# Single-residue replacements in a minibinder against ribosomal protein uL24

The target was bacterial uL24, a protein of the large ribosomal subunit. The sequence used may represent a single domain.

Target sequence: MRIKRGDEVEIISGKDKGKRGRVLHAYPQVNKVLVEGLNIIVKHQKPRQSGKTGRSGVQQLQEGGRIEKPAPLFVPKVMIVCPHCNRPTRVGYSYQEGEGKPAQRKRRNCKHPECGQTLD

The binder was a largely helical miniprotein of 66 residues.

Starting sequence: RSAIVREGEYIARNIGDSKEDAILLTKSNMYLMSQVSDDSDDYDELDDIHTHAFARYLDEGIINPQ

Modelled complex:
């Protein structure tokens, strides 16, 4: 997955198209990223009974309600914003010269020809 | 409601509670969304359906951030 935690991204499809935010978390198993302040869902938290209180009962039924929280977006719905040219870009890979395994030398770069700078 | 959105709802309602099921839900929804324009109401509805179904996997710790 090309997108990492801390990248700035722009949403390119759906309700939040054109908006930008920073990646808080990545979920490679499901090809999704969590973007700060974007893709907000409403979740109805159901009341819950306390499961751990013996006789004391200090923790009662937890109140439910309407909760708004960000939900992960599919990676194809976002593009990384290059910090150098400030445009959404596809990510290329380049290998840094040096010693070590190829995976350790791989760097992400901006694919705009006038920029081409590393995103790492 | 279009037929493709009804299919997405059916999948989300009948999907199980495992990590493998979360992956299957994700793949199924991405396939359905690829069949409609990203500017369409069907795209937005499919996205909403999957997002709400997926939130449970996160809350239960079945899918975790890196």
């Amino acid at each position: 997955m090309r997108i990492k935690r801390g990248d700035e991204v722009e949403i390119i499809s759906g309700k939040d198209k054109g908006k930008r935010g920073r990646v808080l978390h990545a979920y490679p198993q499901v090809n999704k990223v969590l973007v700060e302040g974007l893709n907000i869902i409403v979740k109805h938290q159901k009341p819950r009974q306390s499961g751990k209180t013996g006789r004391s009962g200090v923790q009662q039924l937890q109140e439910g309600g309407r909760i708004e929280k960000p939900a992960p977006l599919f990676v194809p719905k976002v593009m990384i914003v290059c910090p150098h040219c400030n445009r959404p870009t596809r990510v290329g890979y380049s290998y840094q010269e040096g010693e070590g395994k190829p995976a350790q030398r791989k760097r992400r770069n901006c694919k705009h020809p006038e920029c081409g700078q590393t995103l790492d | 409601r279009s037929a493709i959105v009804r299919e997405g709802e059916y999948i989300a309602r009948n999907i199980g509670d495992s990590k493998e099921d979360a992956i299957l839900l994700t793949k199924s929804n991405m396939y359905l969304m690829s069949q409609v324009s990203d500017d369409s109401d069907d795209y937005d509805e499919l996205d909403d359906i999957h997002t709400h179904a997926f939130a449970r996997y996160l809350d239960e710790g079945i899918i975790n951030p890196q």

The site on the target combined a hydrophobic patch (Y27, V30, P72 and F74) with several lysines (K32, K43, K69 and K77), and also included N39, I41 and the loop around S13. The starting binder engaged it through helices 2 and 3 and its C-terminal tail. All structures and outcomes described here were computed, and none was measured. Each design introduced one replacement into the current lead, initially the starting sequence.

## 1. T51->D

Carrying T51->D, the binder formed a far stronger predicted interaction with the target than the starting design did. In helix 3, threonine had rested against target I41. Aspartate kept that contact, reached target A71 and formed a hydrogen bond with target N39. A carboxylate is a good acceptor for an asparagine amide, and making this bond without giving up the packing probably accounted for the gain. This design became the current lead.

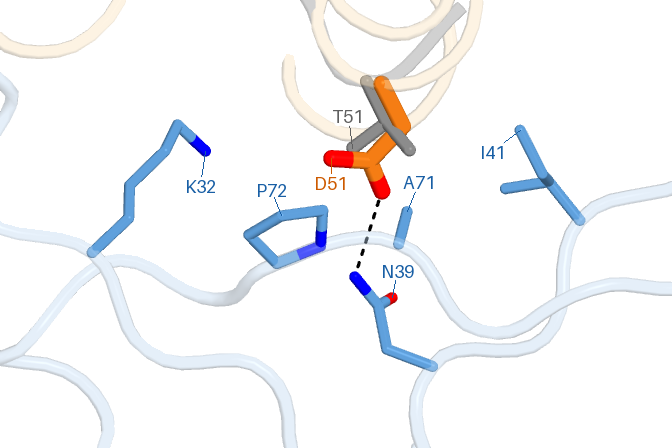
Binder T51->D, with the old side chain in gray, the new one in orange, and target K32, N39, I41, A71 and P72 in blue. Only one of the repeated predictions is pictured each time, with dashes for its possible hydrogen bonds; the description keeps to bonds found in a majority of the models.

## 2. Y43->S

Under Y43->S, predicted binding was far worse than for the current lead. The helix 3 tyrosine had hydrogen-bonded to target S13 and lain against target S13 and G14. With serine, the binder could not be placed reliably on the target. Serine retains a hydroxyl but was probably too short to reach this loop or cover it as the ring had. Y43 was retained.

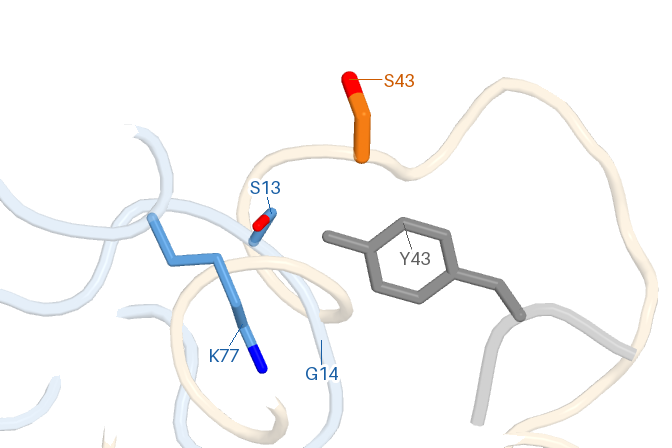
Binder Y43->S, overlaid on the earlier design's pose, with target S13, G14 and K77.

## 3. Y43->W

The computed binding outcome for Y43->W, relative to the current lead, was a loss. Tryptophan still covered target S13 and G14 and also touched target K77, but the hydrogen bond to S13 disappeared, as did a contact between binder D44 and target K15. Together with the serine result, this suggested that an aromatic ring supplied part of what the position needed and a well-placed hydroxyl the rest. Tyrosine again stayed.

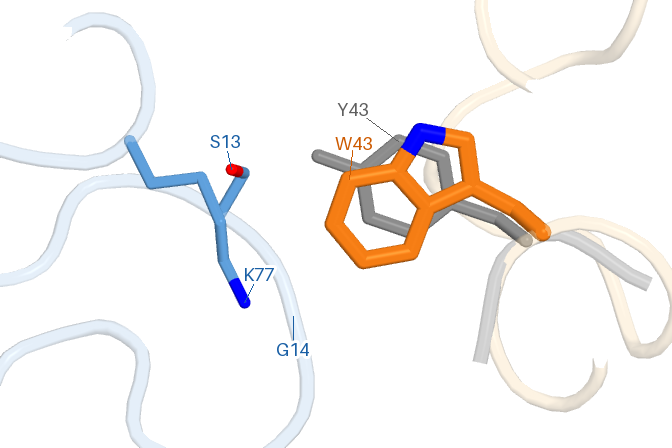
Binder Y43->W with target S13, G14 and K77.

## 4. A55->D

Predicted affinity with A55->D was improved over the current lead. Alanine, in helix 3, had only grazed target I41 and K69. Aspartate packed against both and formed salt bridges with target K43 and K69, the lysines already paired with binder D59. Elsewhere, binder N29 gained contact with target F74, while binder D44 lost contact with target K15. Added negative charge beside the lysines was the likeliest source of the benefit. The design, carrying D51 and D55, became the current lead.

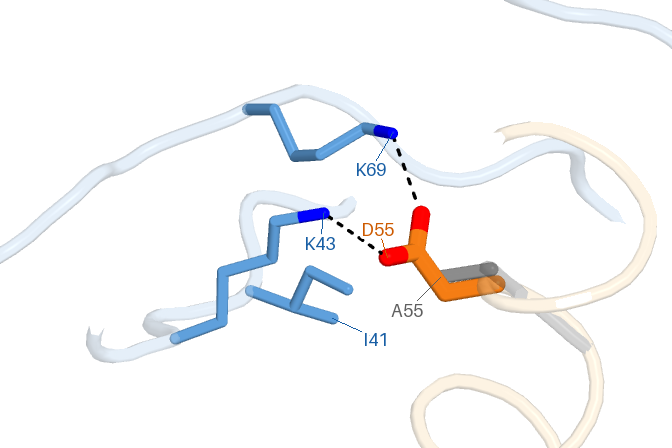
Binder A55->D with target I41, K43 and K69.

## 5. T26->S

When T26->S was introduced, the modelled verdict for binding was a large impairment. The helix 2 threonine had sat against target V30 and F74, and the serine variant gave no dependable bound structure. Serine lacks only a methyl group, so that small piece of nonpolar surface appeared important for seating the helix on the hydrophobic patch. The current lead was unchanged.

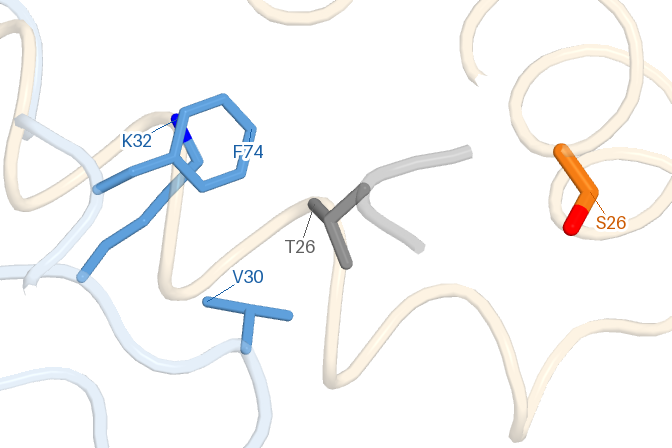
Binder T26->S, overlaid on the earlier design's pose, with target V30, K32 and F74.

## 6. R13->E

Carrying R13->E, the binder formed a predicted interaction that roughly matched that of the current lead. Neither arginine nor glutamate at this helix 1 position made a persistent contact with the target. Despite the lysine-rich site, reversing a charge away from the interface brought no evident benefit, and the replacement was not carried forward.

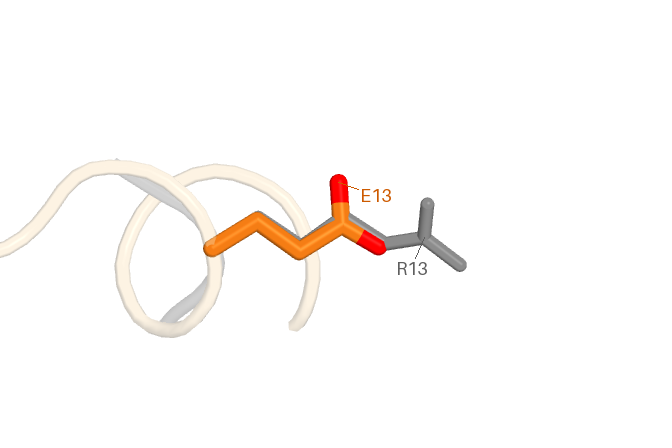
Binder R13->E, with no target residue near enough to be drawn.

## 7. D51->E

Under D51->E, computed binding was far worse than for the current lead. Glutamate kept the hydrogen bond to target N39 and added a salt bridge with target K32, but no longer fitted against target I41 and A71. Binder Y43 also lost its packing with target G14, and binder H52 with target I41. The extra methylene may have disturbed the fit of helix 3, at a cost the new salt bridge could not repay. D51 was retained.

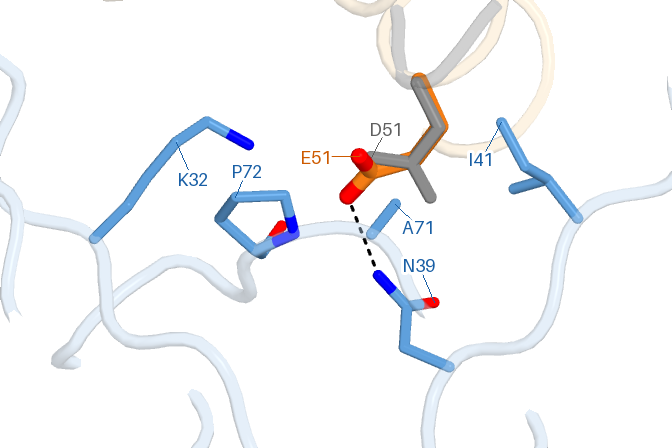
Binder D51->E with target K32, N39, I41, A71 and P72.

## 8. M30->Y

The predicted binding outcome for M30->Y was essentially a tie with the current lead. Tyrosine in helix 2 contacted target F74 and P76, as methionine had, although binder N29 no longer touched F74. This surface seemed to accept either a flexible nonpolar chain or an aromatic ring. The current lead kept methionine.

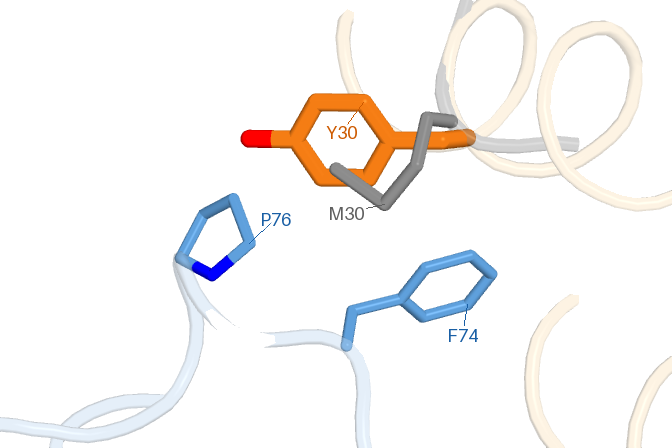
Binder M30->Y with target F74 and P76.

## 9. D51->N

Expected affinity with D51->N was essentially unaltered. Asparagine reproduced both the hydrogen bond to target N39 and the packing against target I41 and A71. The contact between binder N29 and target F74 was again lost without apparent cost. Because neutral asparagine served about as well as aspartate, whereas threonine and glutamate fared far worse, shape and hydrogen bonding probably mattered more here than charge. D51 remained in the current lead.

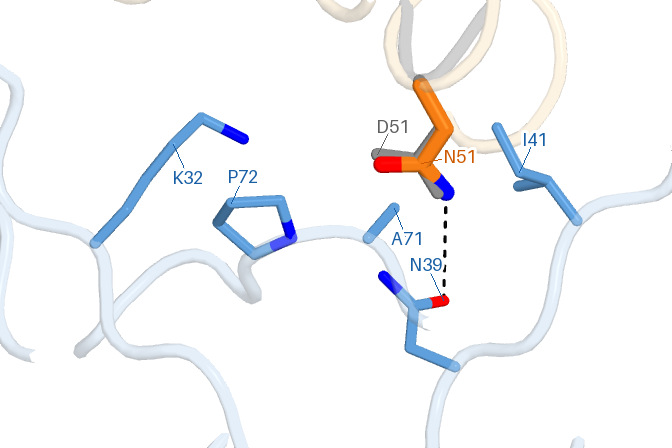
Binder D51->N with target K32, N39, I41, A71 and P72.

## 10. L58->Y

When L58->Y was introduced, the prediction was a severe impairment of binding. Leucine in helix 3 had nestled against target Y27 and P72, whereas the tyrosine variant had no well-defined binding mode. A longer, rigid ring with a polar tip may not have fitted the space, although no trustworthy contacts were available to confirm this. L58 was retained.

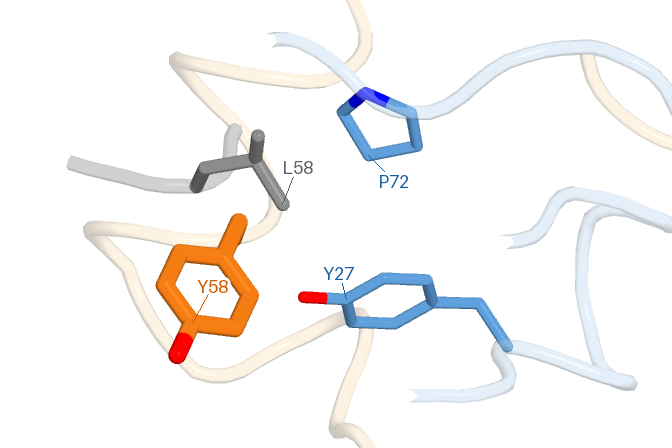
Binder L58->Y with target Y27 and P72.

## 11. Q66->Y

Carrying Q66->Y, the binder formed a much weaker modelled interaction than the current lead. The terminal glutamine had touched target P28 and made a backbone-to-backbone hydrogen bond with target A26. With tyrosine, the binder's placement became uncertain. Tyrosine could in principle form the same backbone bond, so the contacts did not readily explain so large a loss. The replacement was discarded.

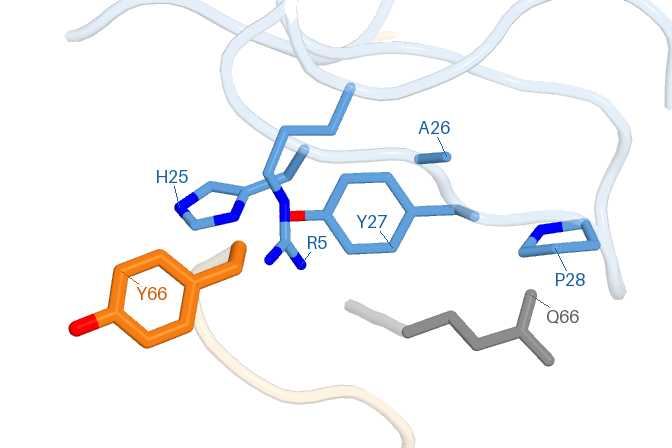
Binder Q66->Y, overlaid on the earlier design's pose, with target R5, H25, A26, Y27 and P28.

## 12. M33->T

Under M33->T, binding was predicted to be far worse. Methionine had lain against target F74, alongside binder T26, N29 and M30 in helix 2, and the variant yielded no reliable complex. Threonine is shorter, branched near the backbone and less favorable in helices, so it may have failed to reach the ring or unsettled the helix. The current lead kept M33.

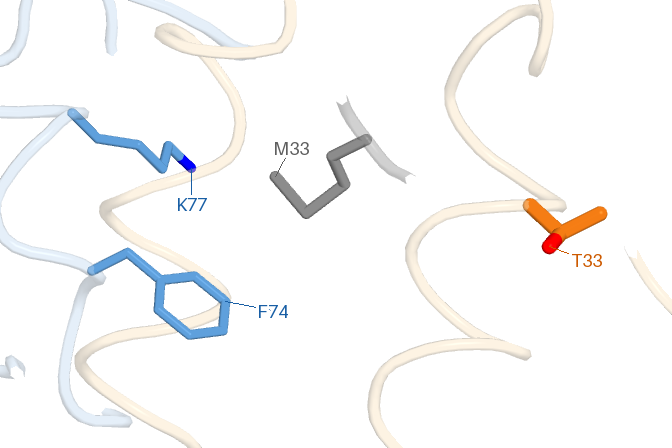
Binder M33->T, overlaid on the earlier design's pose, with target F74 and K77.

## 13. A22->S

The computed binding outcome for A22->S, compared with the current lead, was a large loss. This helix 2 alanine had made only marginal contact with target V30, yet the serine variant could not be positioned with confidence. So slight a contact did not explain the result; an effect on the binder's own fold was one possibility. Alanine was retained.

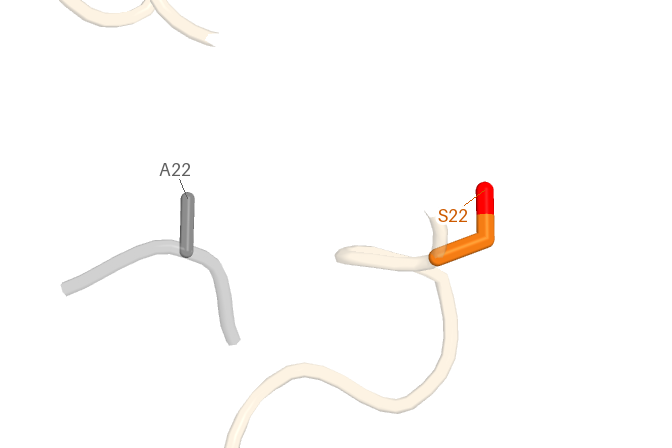
Binder A22->S, overlaid on the earlier design's pose, with no target residue near enough to be drawn.

## 14. D38->T

Predicted affinity with D38->T was heavily compromised. Aspartate, in the loop preceding helix 3, had packed against target S13, which threonine only brushed. Binder D47 gained packing with target K77, but binder N29, M30 and Y43 lost contact with target F74, P76 and G14, respectively. These scattered changes suggested that the loop residue helped to position the flanking helices. The current lead was unchanged.

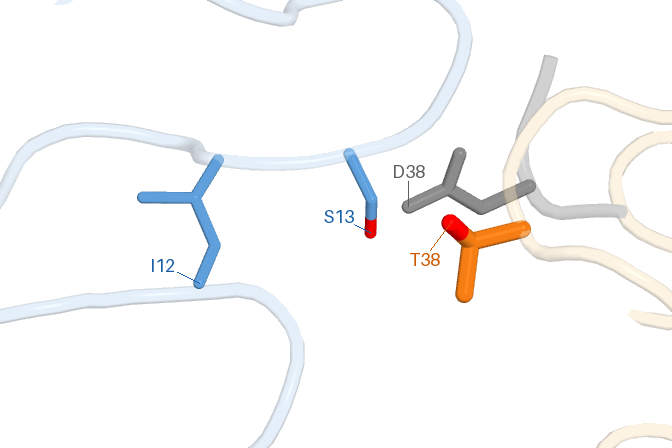
Binder D38->T with target I12 and S13.

## 15. P65->I

When P65->I was introduced, the computed verdict for binding was a large impairment. Proline in the tail had rested against target H25 and Y27, and no convincing bound arrangement emerged with isoleucine. Proline restricts the backbone and packs well against aromatic rings, and hydrophobicity alone was apparently no substitute. P65 was retained.

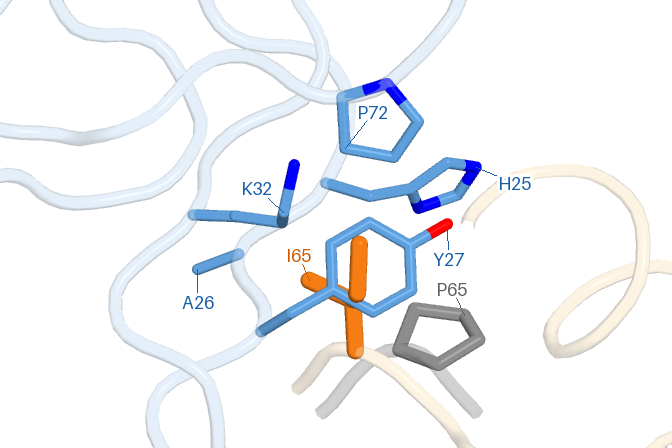
Binder P65->I, overlaid on the earlier design's pose, with target H25, A26, Y27, K32 and P72.

## 16. D55->W

Carrying D55->W, the binder formed a far weaker predicted interaction than the current lead. Tryptophan gave up the salt bridges with target K43 and K69 and made only glancing contact with those lysines and with target I41, P70, A71 and P72. Binder D59 also lost its salt bridge with target K69, and a new one between binder D48 and target K15 did not compensate. The bulky, uncharged ring probably disrupted the charge pairing without finding a snug fit. D55 was retained.

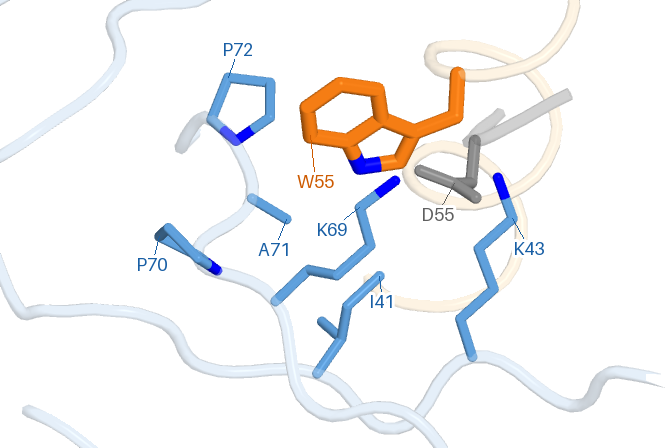
Binder D55->W with target I41, K43, K69, P70, A71 and P72.

## Final design and preferences of the site

The best design overall was design 4, which combined T51->D and A55->D and was predicted to bind far better than the starting design, with a confidently modelled interface.

Final sequence: RSAIVREGEYIARNIGDSKEDAILLTKSNMYLMSQVSDDSDDYDELDDIHDHAFDRYLDEGIINPQ

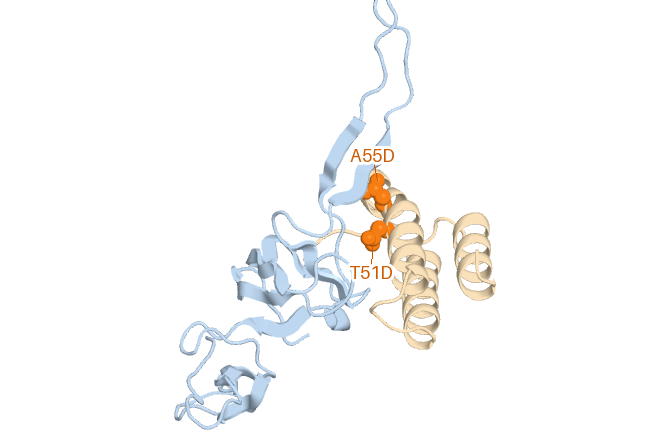
The final complex, with the target in pale blue, the binder in pale orange, and the side chains from T51->D and A55->D as orange spheres.

Along binder helix 3, the predictions favored polar side chains matched closely to their partners. Position 51 was best served by aspartate or asparagine, which bonded to target N39 while fitting against target I41 and A71. Position 55 favored aspartate, which joined binder D59 opposite target K43 and K69. At the target's S13 loop, the preferred binder residues were tyrosine at 43, offering both ring and hydroxyl, and aspartate at 38. Binder D47, H50, H52, F54, D59 and I63 were also among the interface residues but were not varied.

In and around the hydrophobic patch, the predictions favored keeping binder T26 and M33 against target F74, with methionine or tyrosine at 30, and binder L58 and P65 against target Y27. Binder A22 and Q66 were also best left alone, for less clear reasons. The predictions argued against shortening the side chains at 26, 33 and 43 or adding bulk at 43, 51, 55 and 58 beyond that of the final design. Added negative charge helped only where the side chain also fitted the target surface.